The target is coenzyme PQQ synthesis protein D (PqqD) from Salinibacter.

Target sequence: METTMIDESSVVVAADHQTSTEVDGESVILDLEEGVYYGLNPMGARIWSKIQEPTAVEEITGAITAEYDVSAERCREDVLSLLRDLKENELIEIAE

Starting nanobody, numbered sequentially along the chain: EVQLVESGGGLVQAGGSLRLSCVASGITDEYPTLAWYRQPPGNERDWVATISKLMTGYADSVKGRFTVSRDNAKNTLYLQMNSLEPEDTATYYCWDYEHDIWGQGTLVTVSS

Folding the sequences together gives this model.
Amino acid sequence: METTMIDESSVVVAADHQTSTEVDGESVILDLEEGVYYGLNPMGARIWSKIQEPTAVEEITGAITAEYDVSAERCREDVLSLLRDLKENELIEIAE
Amino acid sequence: EVQLVESGGGLVQAGGSLRLSCVASGITDEYPTLAWYRQPPGNERDWVATISKLMTGYADSVKGRFTVSRDNAKNTLYLQMNSLEPEDTATYYCWDYEHDIWGQGTLVTVSS
């Protein structure tokens, strides 16, 4: 199974080798192994906040859709795109 | 037919600033994932910064000094470089993650 194929049934969680903090509604993530850091805009920070514990993708999309004035389809696209970016950078793990 | 063309490189004194541009053509994605890399003289290309729709990433060596941004109306990726140091001397390349396309590079030389 390719681990880069994340779908709505996937369960994701932030990786152990990072730490993060929020500044002005945006998140900063530090990869402790590579010394790389990442910024997340306000929506990205909201998504990131929901995966500090193992969380199903469909739960993430449901929460974001409820909180933002965006279509469920656009929200799903944005959530999946971010999760794939995070996985590509080894900042999340897929549980189960 | 994705093409990336970097510009804005040049000679600058240490402590100075430069803004690099990367004009992308042929990209159909609304928010493509694009990155900056640099190749110091005699060394391999090192990752500098990446921008996607919701996320940016920066190498530790440039954090706080470099800012990546984009202007979708102009299909242009920017790298704002502040507080430049001689070790920032390199040829800077723009990279399209999805298509694996590189630009030809723009040379930045930071003098002490």

All structures and binding outcomes described here are computed predictions, not measurements.

## Trial 1: S52H

What is your best estimate: does S52H strengthen, weaken or preserve binding to the target? It strengthens it, by this prediction.

In the binder's CDR2 loop, Ser52 makes a hydrogen bond to Asp85, on a helix of the target. Histidine gives up that bond and rests against Asp85 instead. The broader surface of a ring may be worth more here than the small hydroxyl. The S52H design becomes the current lead.

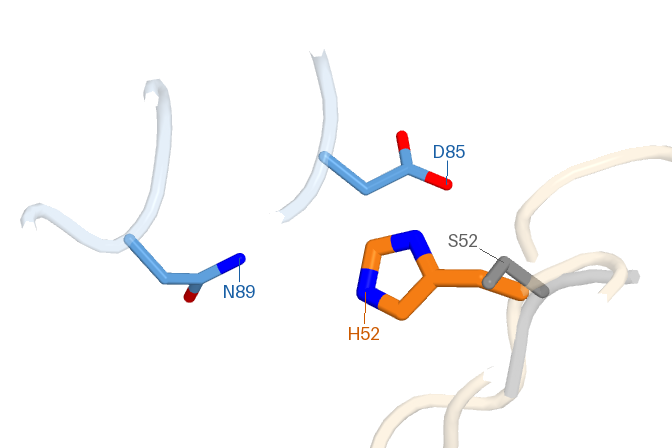
S52H near the target's Asp85 and Asn89, with the old side chain in gray, the new one in orange and target residues in blue. Dashes in these pictures mark polar contacts in a single prediction; the description keeps to bonds found in a majority of the models.

## Trial 2: G57N

True or false: compared with the current lead, G57N changes predicted binding very little. False; it deteriorates.

The binder's Gly57, also in CDR2, only grazes Tyr37 and Tyr38 on a strand of the target. Asparagine packs against Tyr38, and the binder's Thr56 gains a hydrogen bond to the backbone of target Gly39. These gains do not explain the decline, though asparagine may be awkward to fit so near the strand. Gly57 stays.

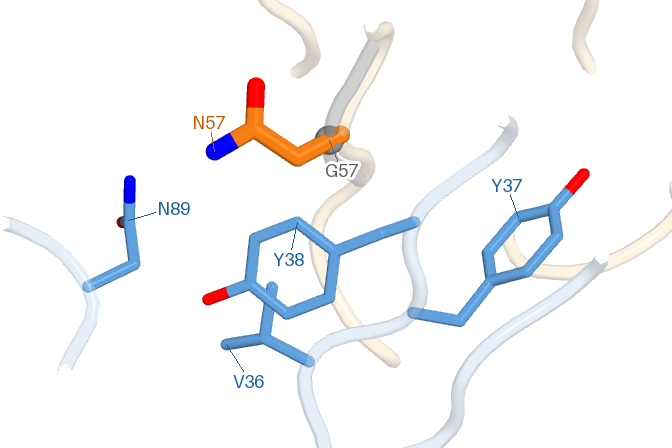
G57N beside the target's Val36, Tyr37, Tyr38 and Asn89.

## Trial 3: Y58V

Would you call Y58V beneficial, detrimental or neutral? It is predicted to be detrimental.

The binder's Tyr58 holds target Tyr37 through both a backbone hydrogen bond and side-chain packing. Valine keeps the bond but loses the packing. The binder's Asp60 now touches Tyr37, apparently a poor substitute for a large aromatic neighbor. The current lead keeps Tyr58.

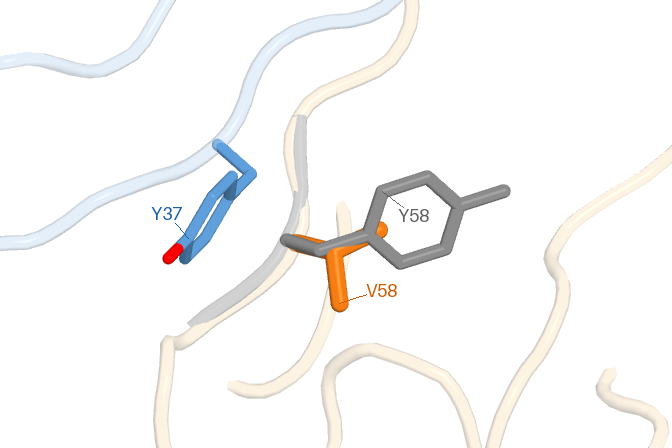
Y58V next to the target's Tyr37.

## Trial 4: E98K

Is E98K expected to increase the binder's affinity for the target? No; a large decrease is expected.

Glu98, in the binder's CDR3, has no consistent contact with the target, yet with lysine there the complex cannot be placed reliably. The contacts offer no explanation. Reversing the charge might disturb the loop or the binder's overall electrostatics. The mutation is dropped.

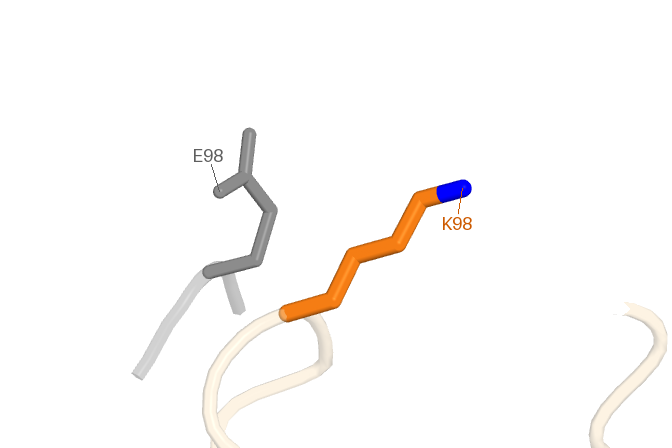
E98K, with no target residue close enough to be drawn.

## Trial 5: L54Y

Does the L54Y variant represent an improvement in predicted binding? No, a severe regression.

The binder's Leu54, in CDR2, makes a backbone hydrogen bond with target Asn41 and nestles against that residue and the helical Asp78 and Leu82. With tyrosine, no dependable binding arrangement emerges. A wide, rigid ring is probably too much for this recess, and Leu54 is retained.

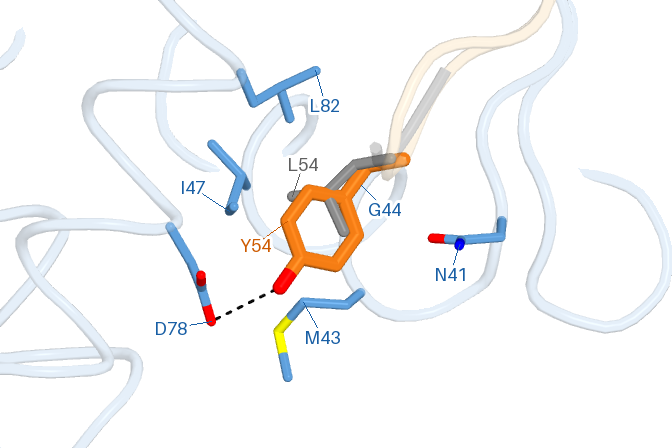
L54Y among the target's Asn41, Met43, Gly44, Ile47, Asp78 and Leu82.

## Trial 6: M55T

By your estimate, does M55T strengthen, weaken or preserve binding? The prediction is that it weakens it greatly.

The binder's Met55 spans two parts of the target, touching Tyr38 and Leu40 on the strand and Leu82, Asp85 and Leu86 on the helix. The threonine variant has no reliable docked position. Short, branched and partly polar, threonine likely cannot fill this mostly hydrophobic groove. Met55 stays.

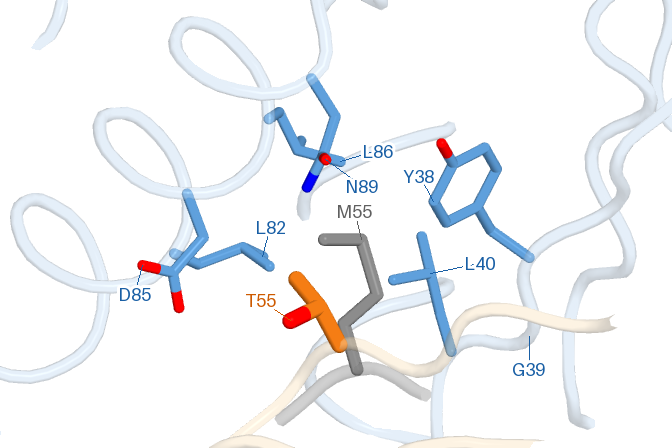
M55T among the target's Tyr38, Leu40, Leu82, Asp85 and Leu86.

## Trial 7: L54M

True or false: L54M makes little difference to predicted binding. False; it improves.

Methionine keeps leucine's backbone bond to target Asn41 and its packing with Asn41, Asp78 and Leu82, and also reaches the target's Met43 and Gly44. The binder's neighboring Met55 loses touch with Leu82. A flexible, unbranched chain plausibly follows the shape of the recess better. The current lead is now S52H/L54M.

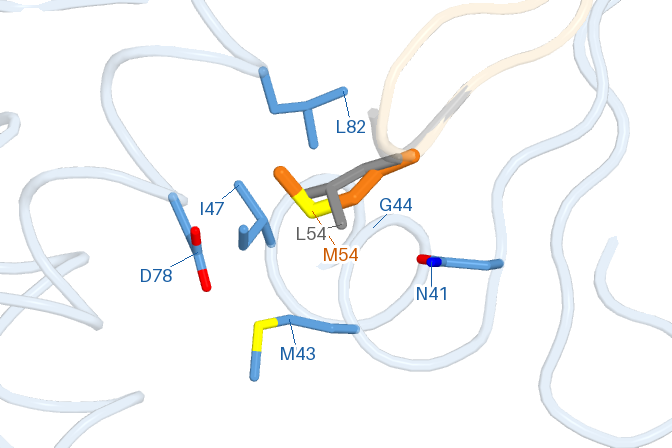
L54M among the target's Asn41, Met43, Gly44, Ile47, Asp78 and Leu82.

## Trial 8: T56L

Is T56L best described as beneficial, detrimental or neutral? Strongly detrimental, according to the prediction.

The binder's Thr56 pairs with target Gly39 through a backbone hydrogen bond. Leucine could in principle make the same bond, but the variant yields no trustworthy model of the complex. Its larger side chain may interfere where the backbones need to lie close. Thr56 is kept.

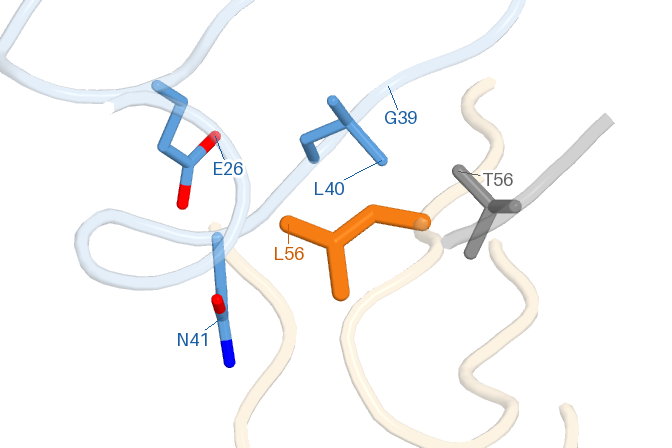
T56L near the target's Glu26, Gly39, Leu40 and Asn41.

## Trial 9: T56F

Should we expect T56F to raise affinity for the target? No; a steep fall is expected.

Phenylalanine keeps the backbone bond to target Gly39 and adds packing against Gly39 and Leu40. Elsewhere, the binder's His52 gains a hydrogen bond to target Asp85, its Lys53 packs against Asp78 and its Met55 against Asn89, while its Tyr97 loses a hydrogen bond to Glu88.

These changes do not readily explain so large a fall. The ring may be accommodated only at the cost of strain, so added contacts need not mean a better design. The mutation is set aside.

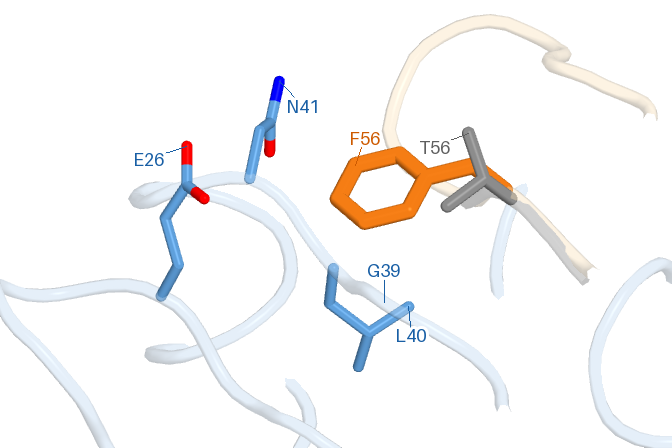
T56F near the target's Glu26, Gly39, Leu40 and Asn41.

## Trial 10: T56H

Is the T56H variant an improvement in modelled binding? No, a major regression.

Histidine can form hydrogen bonds, yet no reliable complex is found when it replaces the threonine paired with target Gly39. Leucine, phenylalanine and histidine differ in chemistry but are all larger than threonine, which points to size as the problem. The current lead is unchanged.

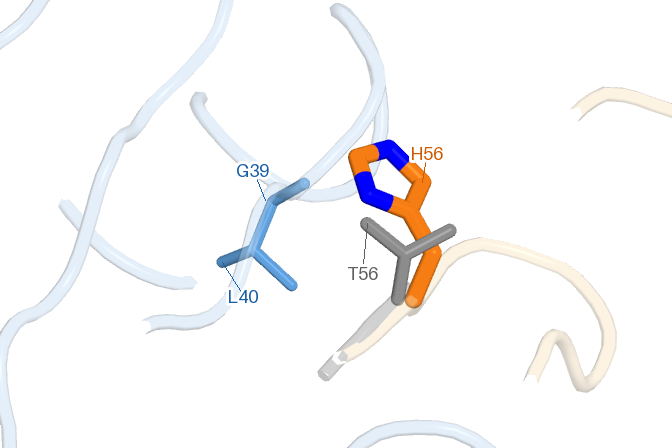
T56H beside the target's Gly39 and Leu40.

## Trial 11: G57S

Would you estimate that G57S strengthens, weakens or preserves binding? It strengthens it greatly, by this prediction.

Serine packs against target Tyr38, which glycine only brushed. The binder's Tyr31 gains a hydrogen bond to target Arg74, and its His52 gains one to Asp85. Its Lys53 packs against Asp78 and no longer sits close to the like-charged Arg74. In exchange, binder Met55 loses contact with target Leu86, and binder Tyr97 loses its bond to Glu88.

Asparagine also reached Tyr38, so that contact alone is not the reason. Serine may be just small enough to fill the gap while letting the interface settle. The current lead becomes S52H/L54M/G57S.

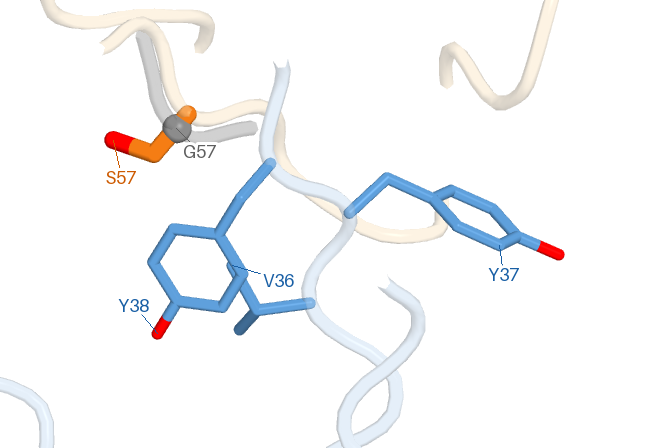
G57S beside the target's Val36, Tyr37 and Tyr38.

## Trial 12: M54S

True or false: M54S leaves predicted binding nearly unchanged. False; it deteriorates sharply.

The binder's Met54 lies against the target's Asn41, Met43, Asp78 and Leu82. With serine, the binder finds no convincing position. This small polar side chain presumably leaves the recess empty, whereas tyrosine seemed to overfill it. Met54 stays.

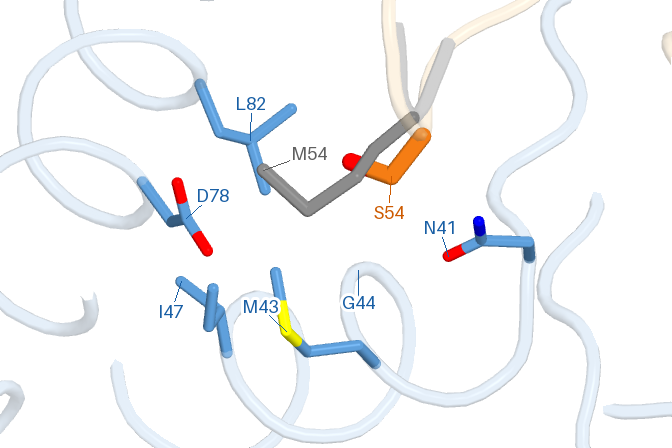
M54S among the target's Asn41, Met43, Gly44, Ile47, Asp78 and Leu82.

## Trial 13: S57D

Which word suits S57D: beneficial, detrimental or neutral? Detrimental, and the predicted loss is large.

The binder's Ser57 sits against target Tyr38, and with aspartate in its place the binding arrangement becomes uncertain. Aspartate is about the size of asparagine, which already fared poorly, and burying its charge would likely add a further cost. Ser57 is retained.

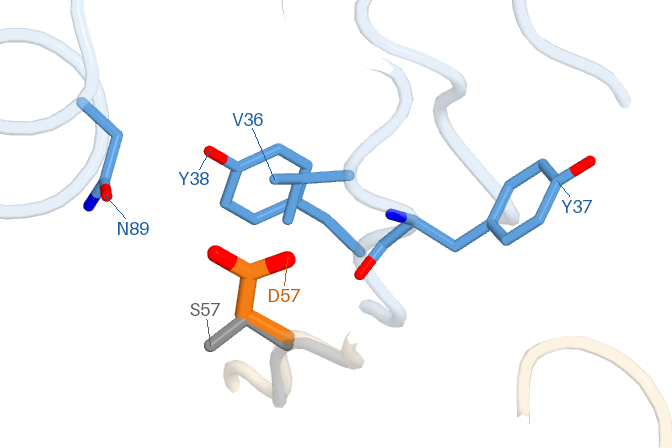
S57D, with the variant laid onto the earlier design's pose, near the target's Val36, Tyr37, Tyr38 and Asn89.

## Trial 14: T56S

Is T56S expected to increase affinity? No; essentially no change is expected.

In the current lead, Thr56 bonds to the backbone of target Gly39 through both its own backbone and its hydroxyl. Serine does the same, and the binder's Met55 regains contact with target Leu86. Threonine's methyl group thus seems dispensable, provided the residue stays small. With no clear gain, Thr56 stays.

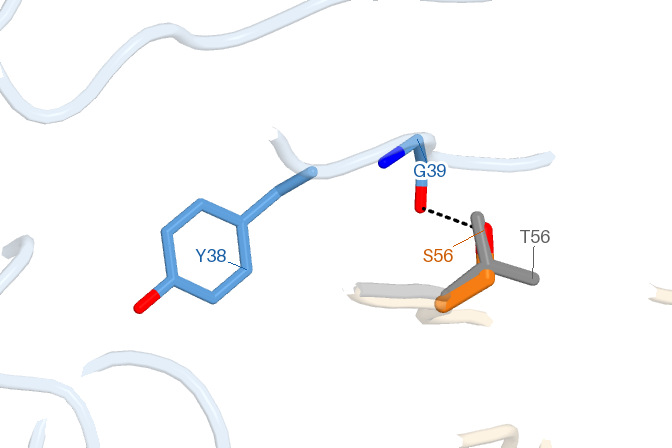
T56S next to the target's Tyr38 and Gly39.

## Trial 15: S57T

Does the S57T variant improve predicted binding? No, it is a large step back.

Threonine still packs against target Tyr38, and the binder's Tyr58 now does too. However, the binder's framework Trp47 loses contact with target Val36. Binder Lys53 gains a hydrogen bond to target Ser81 but gives up its packing and salt bridge with Asp78. An extra methyl group in a tight spot appears enough to shift contacts across the interface. The current lead keeps Ser57.

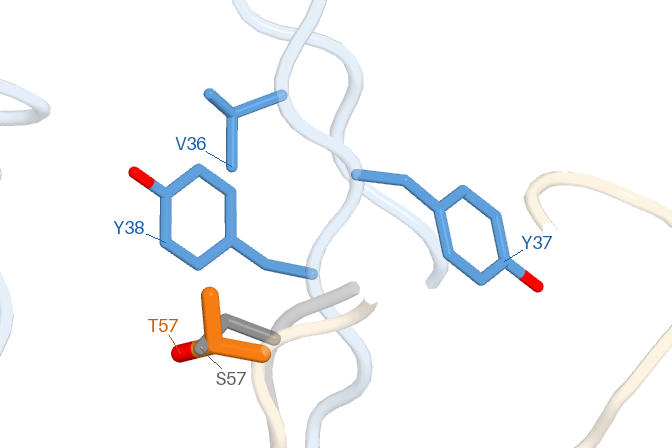
S57T beside the target's Val36, Tyr37 and Tyr38.

## Trial 16: H52Y

What would you guess H52Y does to binding: strengthen, weaken or preserve it? It roughly preserves it, by this prediction.

Tyrosine packs against target Asp85 as histidine does, but makes its hydrogen bond to the target's Asn89 instead of Asp85. The binder's Tyr31 loses its bond to target Arg74, and its Lys53 no longer packs against Asp78. The even result suggests that either ring can cover this stretch of helix. His52 remains.

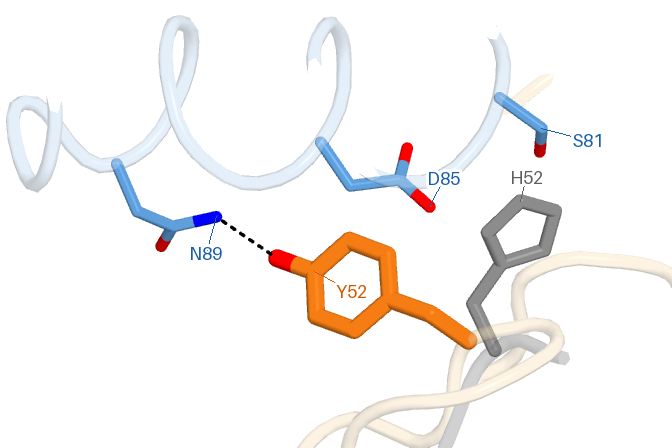
H52Y near the target's Ser81, Asp85 and Asn89.

## Trial 17: M54L

True or false: in the current lead, M54L has little effect on predicted binding. False; it worsens.

Leucine keeps the backbone bond to target Asn41 and the packing with Asn41, Met43 and Leu82. It touches Gly44 but loses Asp78, while the binder's Met55 regains target Leu82. Methionine is therefore preferred with either glycine or serine at binder position 57. Leucine misses different contacts in the two settings, so overall fit is a likelier reason than any single contact. Met54 stays.

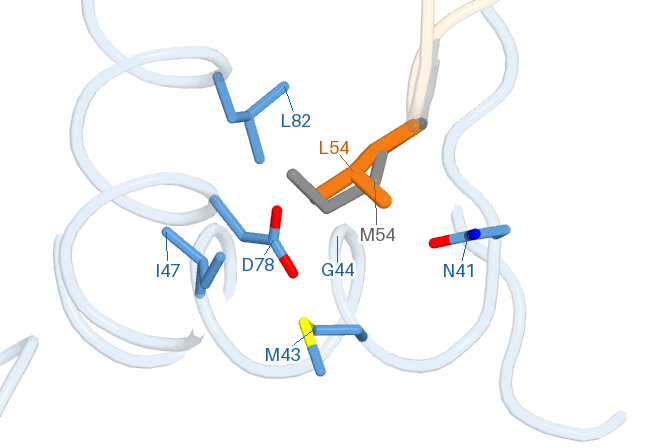
M54L among the target's Asn41, Met43, Gly44, Ile47, Asp78 and Leu82.

## What the predictions favor

The best design is S52H/L54M/G57S. It has a confidently modelled interface and is predicted to bind far better than the starting nanobody.

Final sequence: EVQLVESGGGLVQAGGSLRLSCVASGITDEYPTLAWYRQPPGNERDWVATIHKMMTSYADSVKGRFTVSRDNAKNTLYLQMNSLEPEDTATYYCWDYEHDIWGQGTLVTVSS

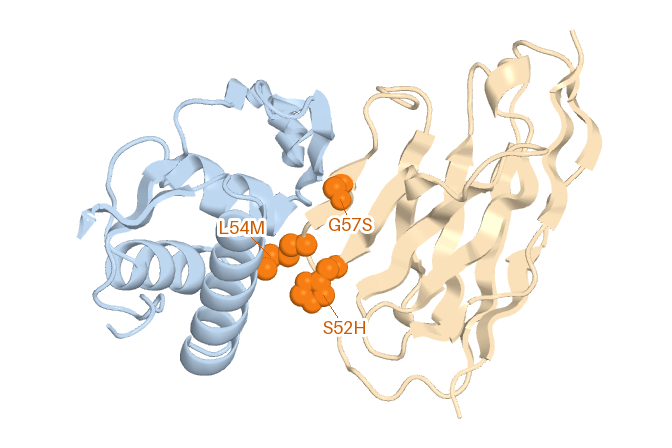
The whole final complex, with the target in pale blue, the binder in pale orange and the side chains that differ from the start as orange spheres.

The predictions favor a binder whose CDR2 runs along the target's strand, with binder positions 54, 56 and 58 making backbone hydrogen bonds to target Asn41, Gly39 and Tyr37. Binder positions 54 and 55 do best with long, flexible hydrophobic side chains, methionine at both, lying between that strand and the helix. Position 56 suits threonine or serine, position 57 favors serine over everything else tried, and position 58 prefers tyrosine to valine against target Tyr37.

Along the helix, histidine or tyrosine at binder position 52 covers target Asp85. Salt bridges from binder Lys53 to target Asp78 and from binder Glu30 to target Arg74 also feature in the best design, though neither binder residue was mutated.

In the binder, the predictions argue against a bulky ring at 54, small polar residues at 54 or 55, side chains larger than threonine at 56 or larger than serine at 57, and lysine at 98. Along this target's strand, a close fit appears to matter more than added contacts.